Substitutions in a minibinder against a Clp protease subunit

The starting design was a helical minibinder of 92 residues, modelled with helices 1, 2 and 4 against the ATP-dependent Clp protease proteolytic subunit of Oryza nivara.

Starting design: DFKKLNKKYLKGNAKVIAKLQRKSDSTSPTLWLAALFIILILIQLGDVKAAEKIYKEQKKILDKHPKSKKKDDALEMLKNAELAVKKAKKNQ

Target: MPIGVPKVPYRIPGDEEATWVDLYNVMYRERTLFLGQEIRCEVTNHITGLMVYLSIEDGISDIFLFINSPGGWLISGMAIFDTMQTVTPDIYTICLGIAASMASFILLGGEPTKRIAFPHARIMLHQPASAYYRARTPEFLLEVEELHKVREMITRVYALRTGKPFWVVSEDMERDVFMSADEAKAYGLVDIVGDEMLDEHCDTDPVWFPEMFKDW

Folding the sequences together gives this model.
Amino acid sequence: MPIGVPKVPYRIPGDEEATWVDLYNVMYRERTLFLGQEIRCEVTNHITGLMVYLSIEDGISDIFLFINSPGGWLISGMAIFDTMQTVTPDIYTICLGIAASMASFILLGGEPTKRIAFPHARIMLHQPASAYYRARTPEFLLEVEELHKVREMITRVYALRTGKPFWVVSEDMERDVFMSADEAKAYGLVDIVGDEMLDEHCDTDPVWFPEMFKDW
Amino acid sequence: DFKKLNKKYLKGNAKVIAKLQRKSDSTSPTLWLAALFIILILIQLGDVKAAEKIYKEQKKILDKHPKSKKKDDALEMLKNAELAVKKAKKNQ
């Protein structure tokens, strides 16, 4: 049962377990990871562990991270992002459907020039969800201060990676900006939209996109 | 509401993936893995008909590719999609 792959409405019986092992082995062999669920500890440990392992095995070949996620926990999303910056291989980030909140941050964390959105993808620039605190006053205040520091750091990374001023990104994140793939590219969140060459106003052959997908 | 939009976006991108496969290498693991993930997500979101349609298109595209180890690997992995679709239809 591959972690990060969305669970289907039925359960895979034990007699089909070998089929899931084969899928996991193919994904591993193709250096491909999938973030297809809410970002929590289990998927984070799995993805970061695989990133590190693939990096040790081959520090040159690219890693591919597909994203269809509403986001999730702040610390978990940061752990994925930080791991992506630490490992030696370039990491493609490819948005299949939705990348919201911390998932859009991870999408941004892909190697510059290798951040991709399929044309119908939607990217939501959104303040990461804060944990609603059960703790009373002193612990709540400490968590709030730390939360503000983390949110500021995230906003600064968005600003650096997009080339936009910090205050522009900060305002946009407070307003839950929802973007098409083309808008996300114009904003600087992704580098490539998957069907740019399907526009009838563009006479160029769409060879630029297929090259990265050709001989996998 | 988000589920409805997610289904729409994913179905649209499955068509884009099919177009790319026909124009390039239909055995690209990135492209058919992307298609497989979309099929599985659509089943999870309850759109079994769309998932089945996408599976059939993927199989059709791959069947036309010359024999190779990559083609065999892709078709074997698409059996996972077929099994998932069959189980989802049975449970409807």

Helix 1 lay along target L96, I98, F118 and H120, helix 2 crossed target M27, F34 and F66, and helix 4 ran past target D22 and R29. All structures and effects described here are a structural model's predictions, plausible but untested by experiment. Substitutions always refer to the binder, and each mutant was compared with the best design so far, called the reference.

1. The short version for I17L, with S28->Q and F37->Y: likely no change in binding. Binder L17 still met target F118, Q28 hydrogen-bonded to the target backbone, and Y37 exchanged target M27 for contacts including a hydrogen bond to N68. The added bonds brought no net benefit, and the start remained the reference.

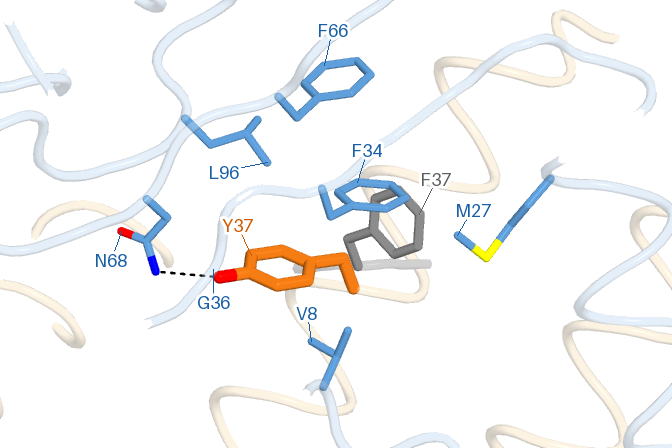
F37->Y beside target F34 and N68, with the old side chain gray, the new one orange and target residues blue. In every panel, a dashed line is a polar contact in that particular model; only those that persist from model to model count as bonds in the text.

2. The takeaway for L36->I, F37->Y and K70->N was that predicted binding held steady. Binder I36 lost target L23 and binder N70 lost target D215 and W216, while the tyrosine bonded to the backbone of target G4 in a shifted pose. None was kept.

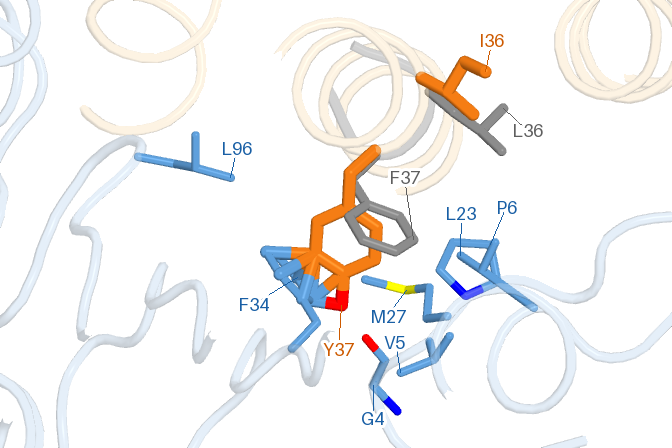
F37->Y and L36->I with target G4, L23, M27 and F34.

3. What L40->M, Q44->A and N80->T did was leave modelled binding as it was. As the pose shifted, methionine kept target W20 but lost V8, alanine met target G4 in place of P6 and K7, and threonine only grazed target T19. The reference stood.

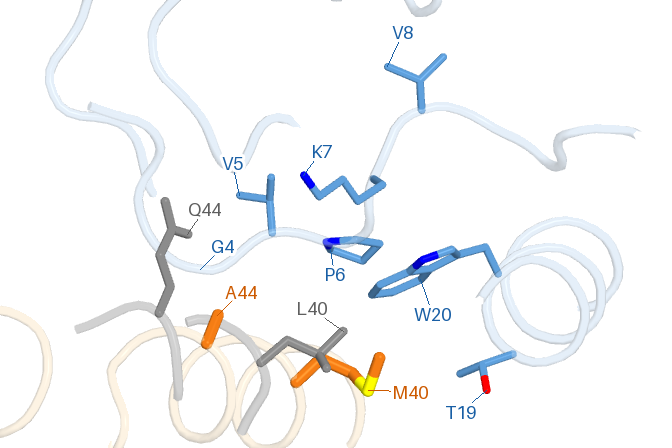
L40->M and Q44->A with target G4, P6, V8 and W20.

4. Introduced into the reference, G12->D, F37->I and K87->Y produced a predicted loss in binding and were dropped. Tyrosine gave up the lysine's salt bridge to target E16, isoleucine lost target M27, and aspartate settled against target H120. Losing either the charge pair or the phenyl ring may have been responsible.

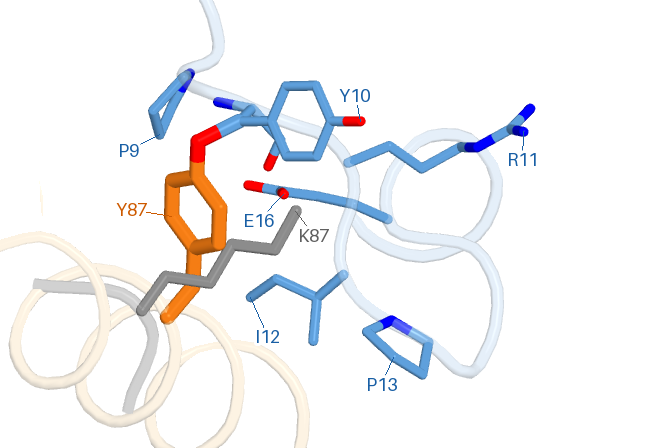
K87->Y with target Y10, I12 and E16.

5. Y9->A, S26->G and L36->F strengthened predicted binding, and this mutant became the reference. Alanine touched only target G97, while binder L5 took over the tyrosine's contacts with target I98, R122 and F178. Phenylalanine offered target L23 a broader hydrophobic face, and glycine made no lasting contact. Repacking may have helped, but no substitution was tested alone.

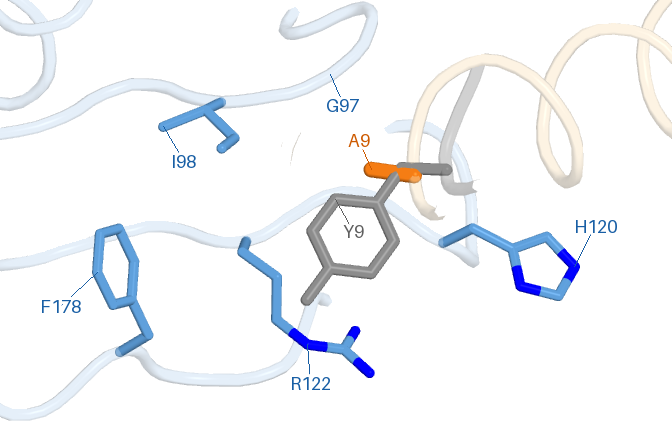
Y9->A with target G97, I98, R122 and F178.

6. For I17->L and Q44->I, the short version was likely worse binding, so neither was kept. Binder I44 extended its reach from target P6 through P9, but binder L17 scarcely reached target F118. Helix 2 also lost contacts with target M27 and F34, which perhaps outweighed the gains.

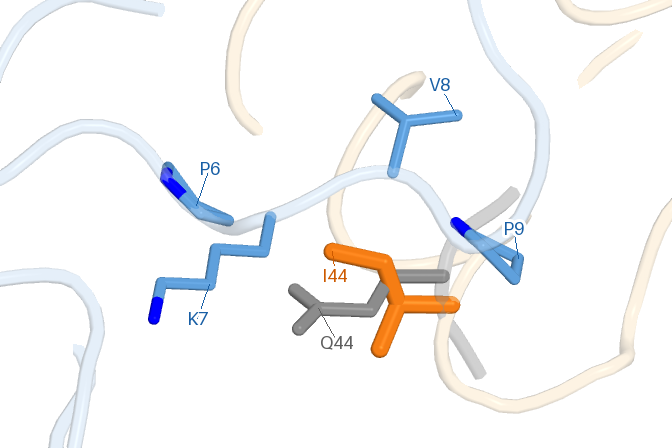
Q44->I with target P6, K7, V8 and P9.

7. The takeaway for F2->Y, N13->Y and T30->L was that predicted binding deteriorated sharply. The mutant could not be placed reliably and was discarded. In the reference, binder F2 met target P70 and I98, binder T30 met target F66 and M212, and binder N13 bonded to the backbone of target L96 and H120. A bulky tyrosine might have disrupted those bonds.

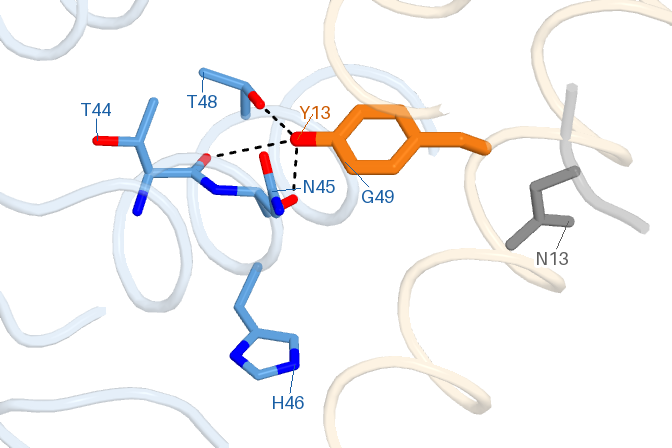
N13->Y, with the old binder laid onto the new pose near target T44, N45 and H46.

8. What T30->R, E76->K and N80->D did was boost predicted binding, giving a new reference. Arginine kept the threonine's contact with target F66, added F64 and W216, and formed a salt bridge and backbone hydrogen bond with target E30. Lysine removed a like charge near target D22, while aspartate lost a hydrogen bond to target Y10. Better charge matching was a plausible cause.

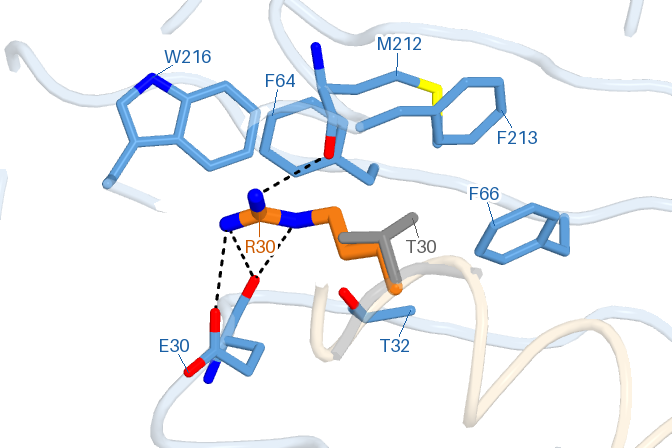
T30->R with target E30, F64, F66 and W216.

9. Introduced into the reference, A9->Y and N13->D produced no net change in computed binding and were not kept. Tyrosine reclaimed target I98, R122 and F178 from binder L5, apparently an even trade. Aspartate, similar in size to asparagine, still hydrogen-bonded to the target backbone, now at G97, H120 and A121.

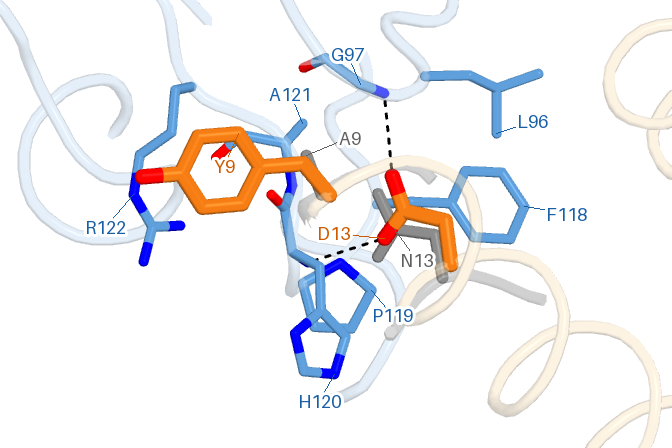
N13->D and A9->Y with target G97, H120, A121 and R122.

10. P29->L and I41->S slightly strengthened predicted binding, and both were carried forward. Leucine kept the proline's contact with target E30 and added the hydrophobic V26. Serine traded packing against target P6, F34 and N68 for a hydrogen bond to N68. Either could have supplied the small gain.

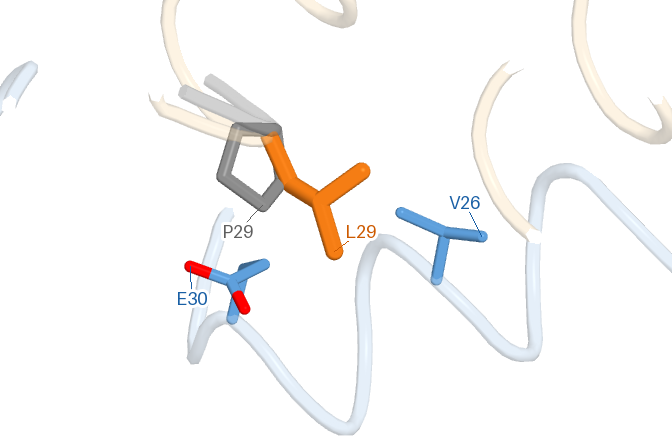
P29->L with target V26 and E30.

11. The short version for L5->D and L31->M: likely no change in binding. Aspartate largely withdrew from target I98, R122 and F178, whereas the flexible methionine kept target F213 and added F118 and W216. These effects may have cancelled, and the reference stood.

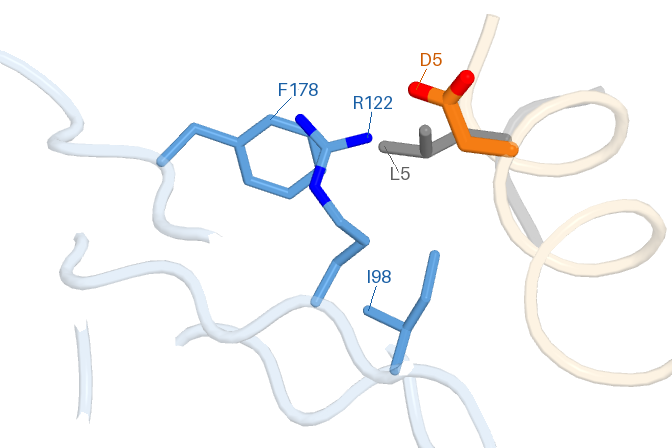
L5->D with target I98, R122 and F178.

12. For A9->N and L40->V, the takeaway was that modelled binding held steady. Asparagine added a backbone hydrogen bond at target G97, and valine met target Y10 instead of W20. Binder S41 meanwhile lost its bond to target N68. Neither substitution was retained.

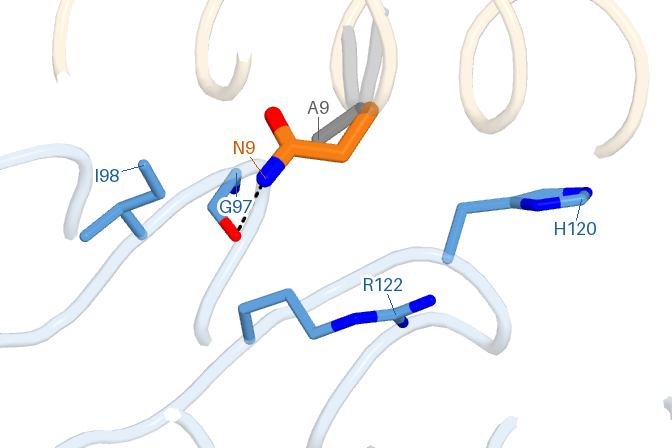
A9->N with target G97 and H120.

13. S28->Y and F36->W basically left predicted binding as it was. Tyrosine lost the serine's bonds to the backbone of target M212 and F213. In a shifted pose, tryptophan spread beyond target W20 and L23 to V5, M27 and F34, possibly compensating. The reference was unchanged.

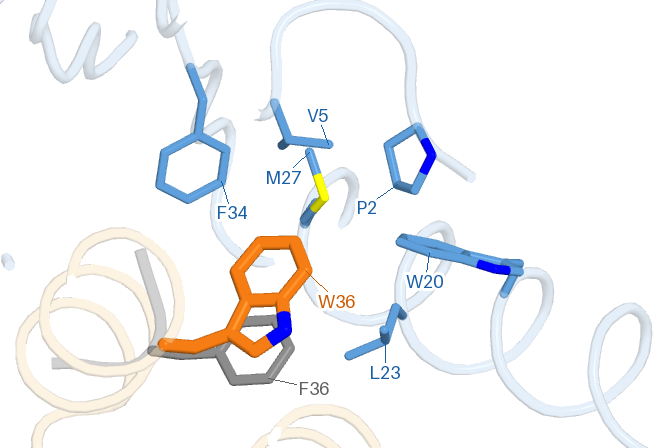
F36->W with target W20, L23, M27 and F34.

14. Placed in the reference, L29->Y, I43->V and D80->V produced no net change in expected binding and were set aside. The pose shifted, tyrosine lost target V26, and position 43 moved from target I12 to V8 and P9. Binder V80 removed a like charge near target D22 without lifting the mutant overall.

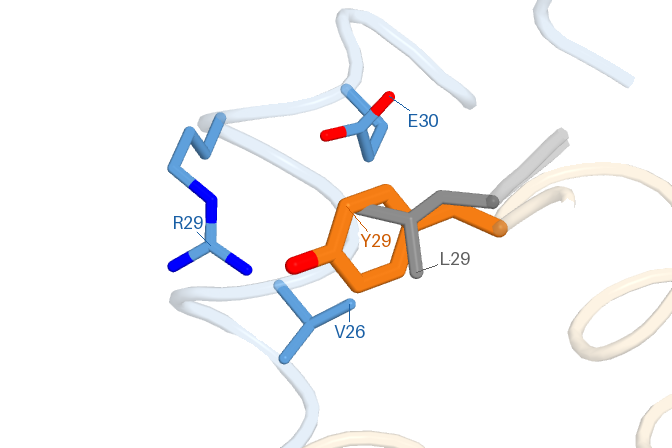
L29->Y with target V26, R29 and E30.

15. N6->Q, A9->Y and K70->N left predicted binding unchanged, and none was kept. Glutamine added a hydrogen bond to target N68, while the shorter binder N70 only brushed target W216. Tyrosine again displaced binder L5 from target I98 and R122, suggesting that the two competed for one surface.

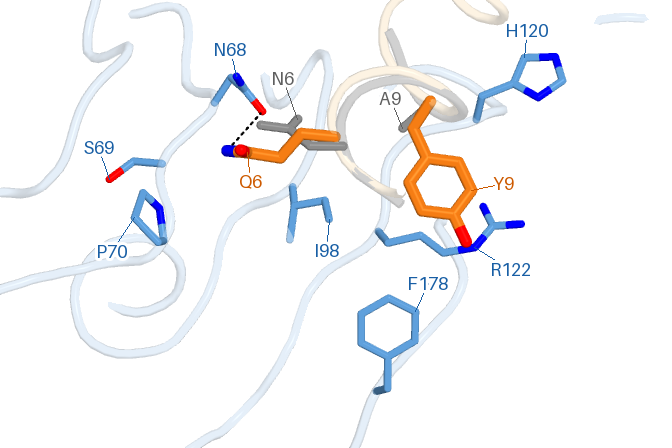
A9->Y and N6->Q with target N68, I98, H120 and R122.

16. In short, N13->L and R30->V likely made binding far worse, and both were rejected. Leucine, whose side chain cannot hydrogen-bond, lost the links to the backbone of target L96 and H120. Valine lost the salt bridge to target E30 and the backbone bonds at E30 and M212, and the pose shifted. Hydrophobic contact apparently could not replace these polar anchors, though their separate shares were unresolved.

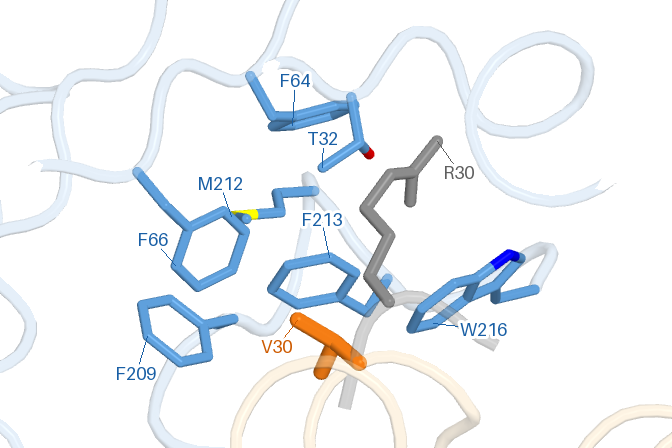
R30->V with target F66, M212, F213 and W216.

17. The takeaway for G12->K, L29->P and S41->T was steady predicted binding, so the reference stood. Lysine rested on target H120, proline lost target V26, and threonine lacked the serine's bond to target N68. In the shifted pose, new salt bridges from binder K19 and K23 to target D199 may have offset the losses.

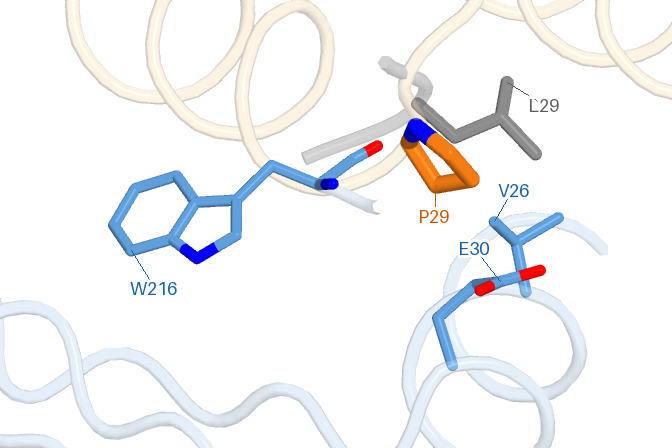
L29->P with target V26, E30 and W216.

18. What A9->Y, G12->T and L40->W did was leave computed binding where it had been. Tyrosine took target I98 and R122 from binder L5, threonine leaned on target H120, and tryptophan added target I12 and F34 to W20. The contacts did not explain why this extra packing gained nothing, and the mutant was not kept.

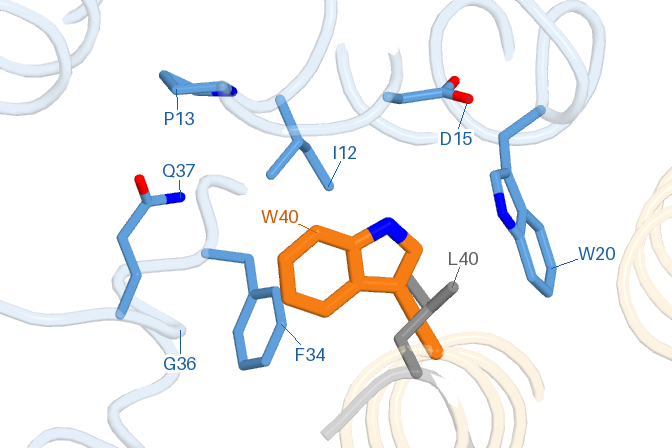
L40->W with target I12, W20 and F34.

19. Introduced into the reference, F37->Y and D73->M produced no net change in predicted binding and were left out. Tyrosine kept target F34 but exchanged its other partners for target V8, P9 and Y10. Methionine replaced the salt bridge to target R29 with packing against V26 and R29, so that charge pair seemed replaceable.

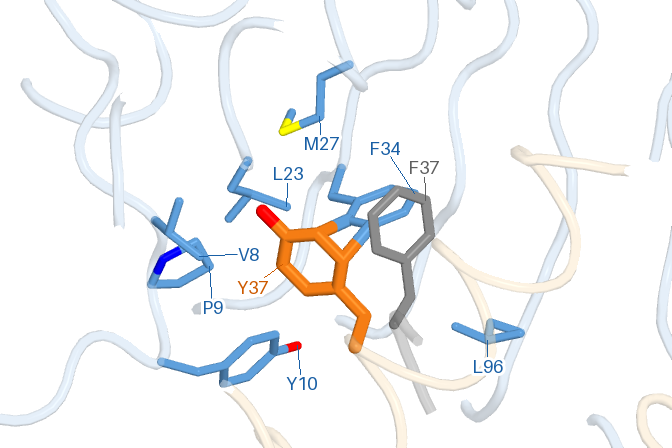
F37->Y with target V8, P9, Y10 and F34.

The best design was mutant 10, which carried Y9->A, S26->G, P29->L, T30->R, L36->F, I41->S, E76->K and N80->D. It was predicted to bind far better than the start, with a confidently modelled interface.

Final design: DFKKLNKKALKGNAKVIAKLQRKSDGTSLRLWLAAFFIILSLIQLGDVKAAEKIYKEQKKILDKHPKSKKKDDALKMLKDAELAVKKAKKNQ

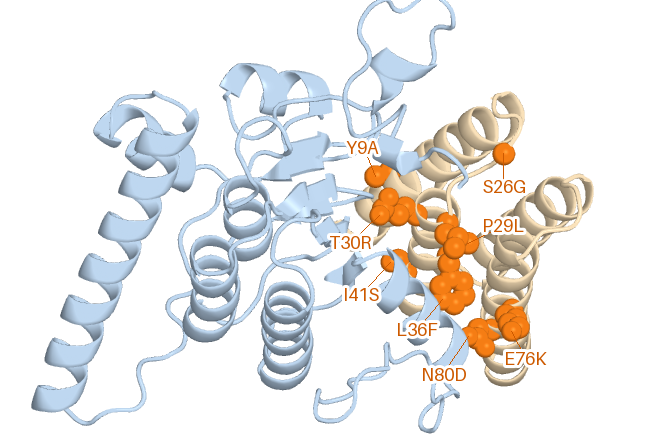
The final complex, with the target pale blue, the binder pale orange and side chains that differ from the start as orange spheres.

Against this target, the predictions favored two polar anchors alongside a hydrophobic helix. Binder position 13 suited a small hydrogen-bonding residue, asparagine or aspartate, facing the target backbone around H120. Position 30 suited arginine, long enough to pair with target E30 while lying against aromatic residues. Both large predicted losses came from mutants that changed these two positions together to aromatic or aliphatic residues, making that the clearest thing to avoid.

Along helix 2, the favored design set L29 against target V26, F36 against target W20 and L23, and F37 against target F34, with S41 bonding to target N68. Binder positions 36 and 37 tolerated other aromatic residues, and either binder L5 or Y9 could cover target I98 and R122. On helix 4, the predictions favored lysines at 76 and 87, near acidic target residues. Mutants carrying F37->I, K87->Y or Q44->I fared worse, and extra contacts alone were no guarantee of improvement. Because every mutant combined substitutions, each single-position preference remained an inference.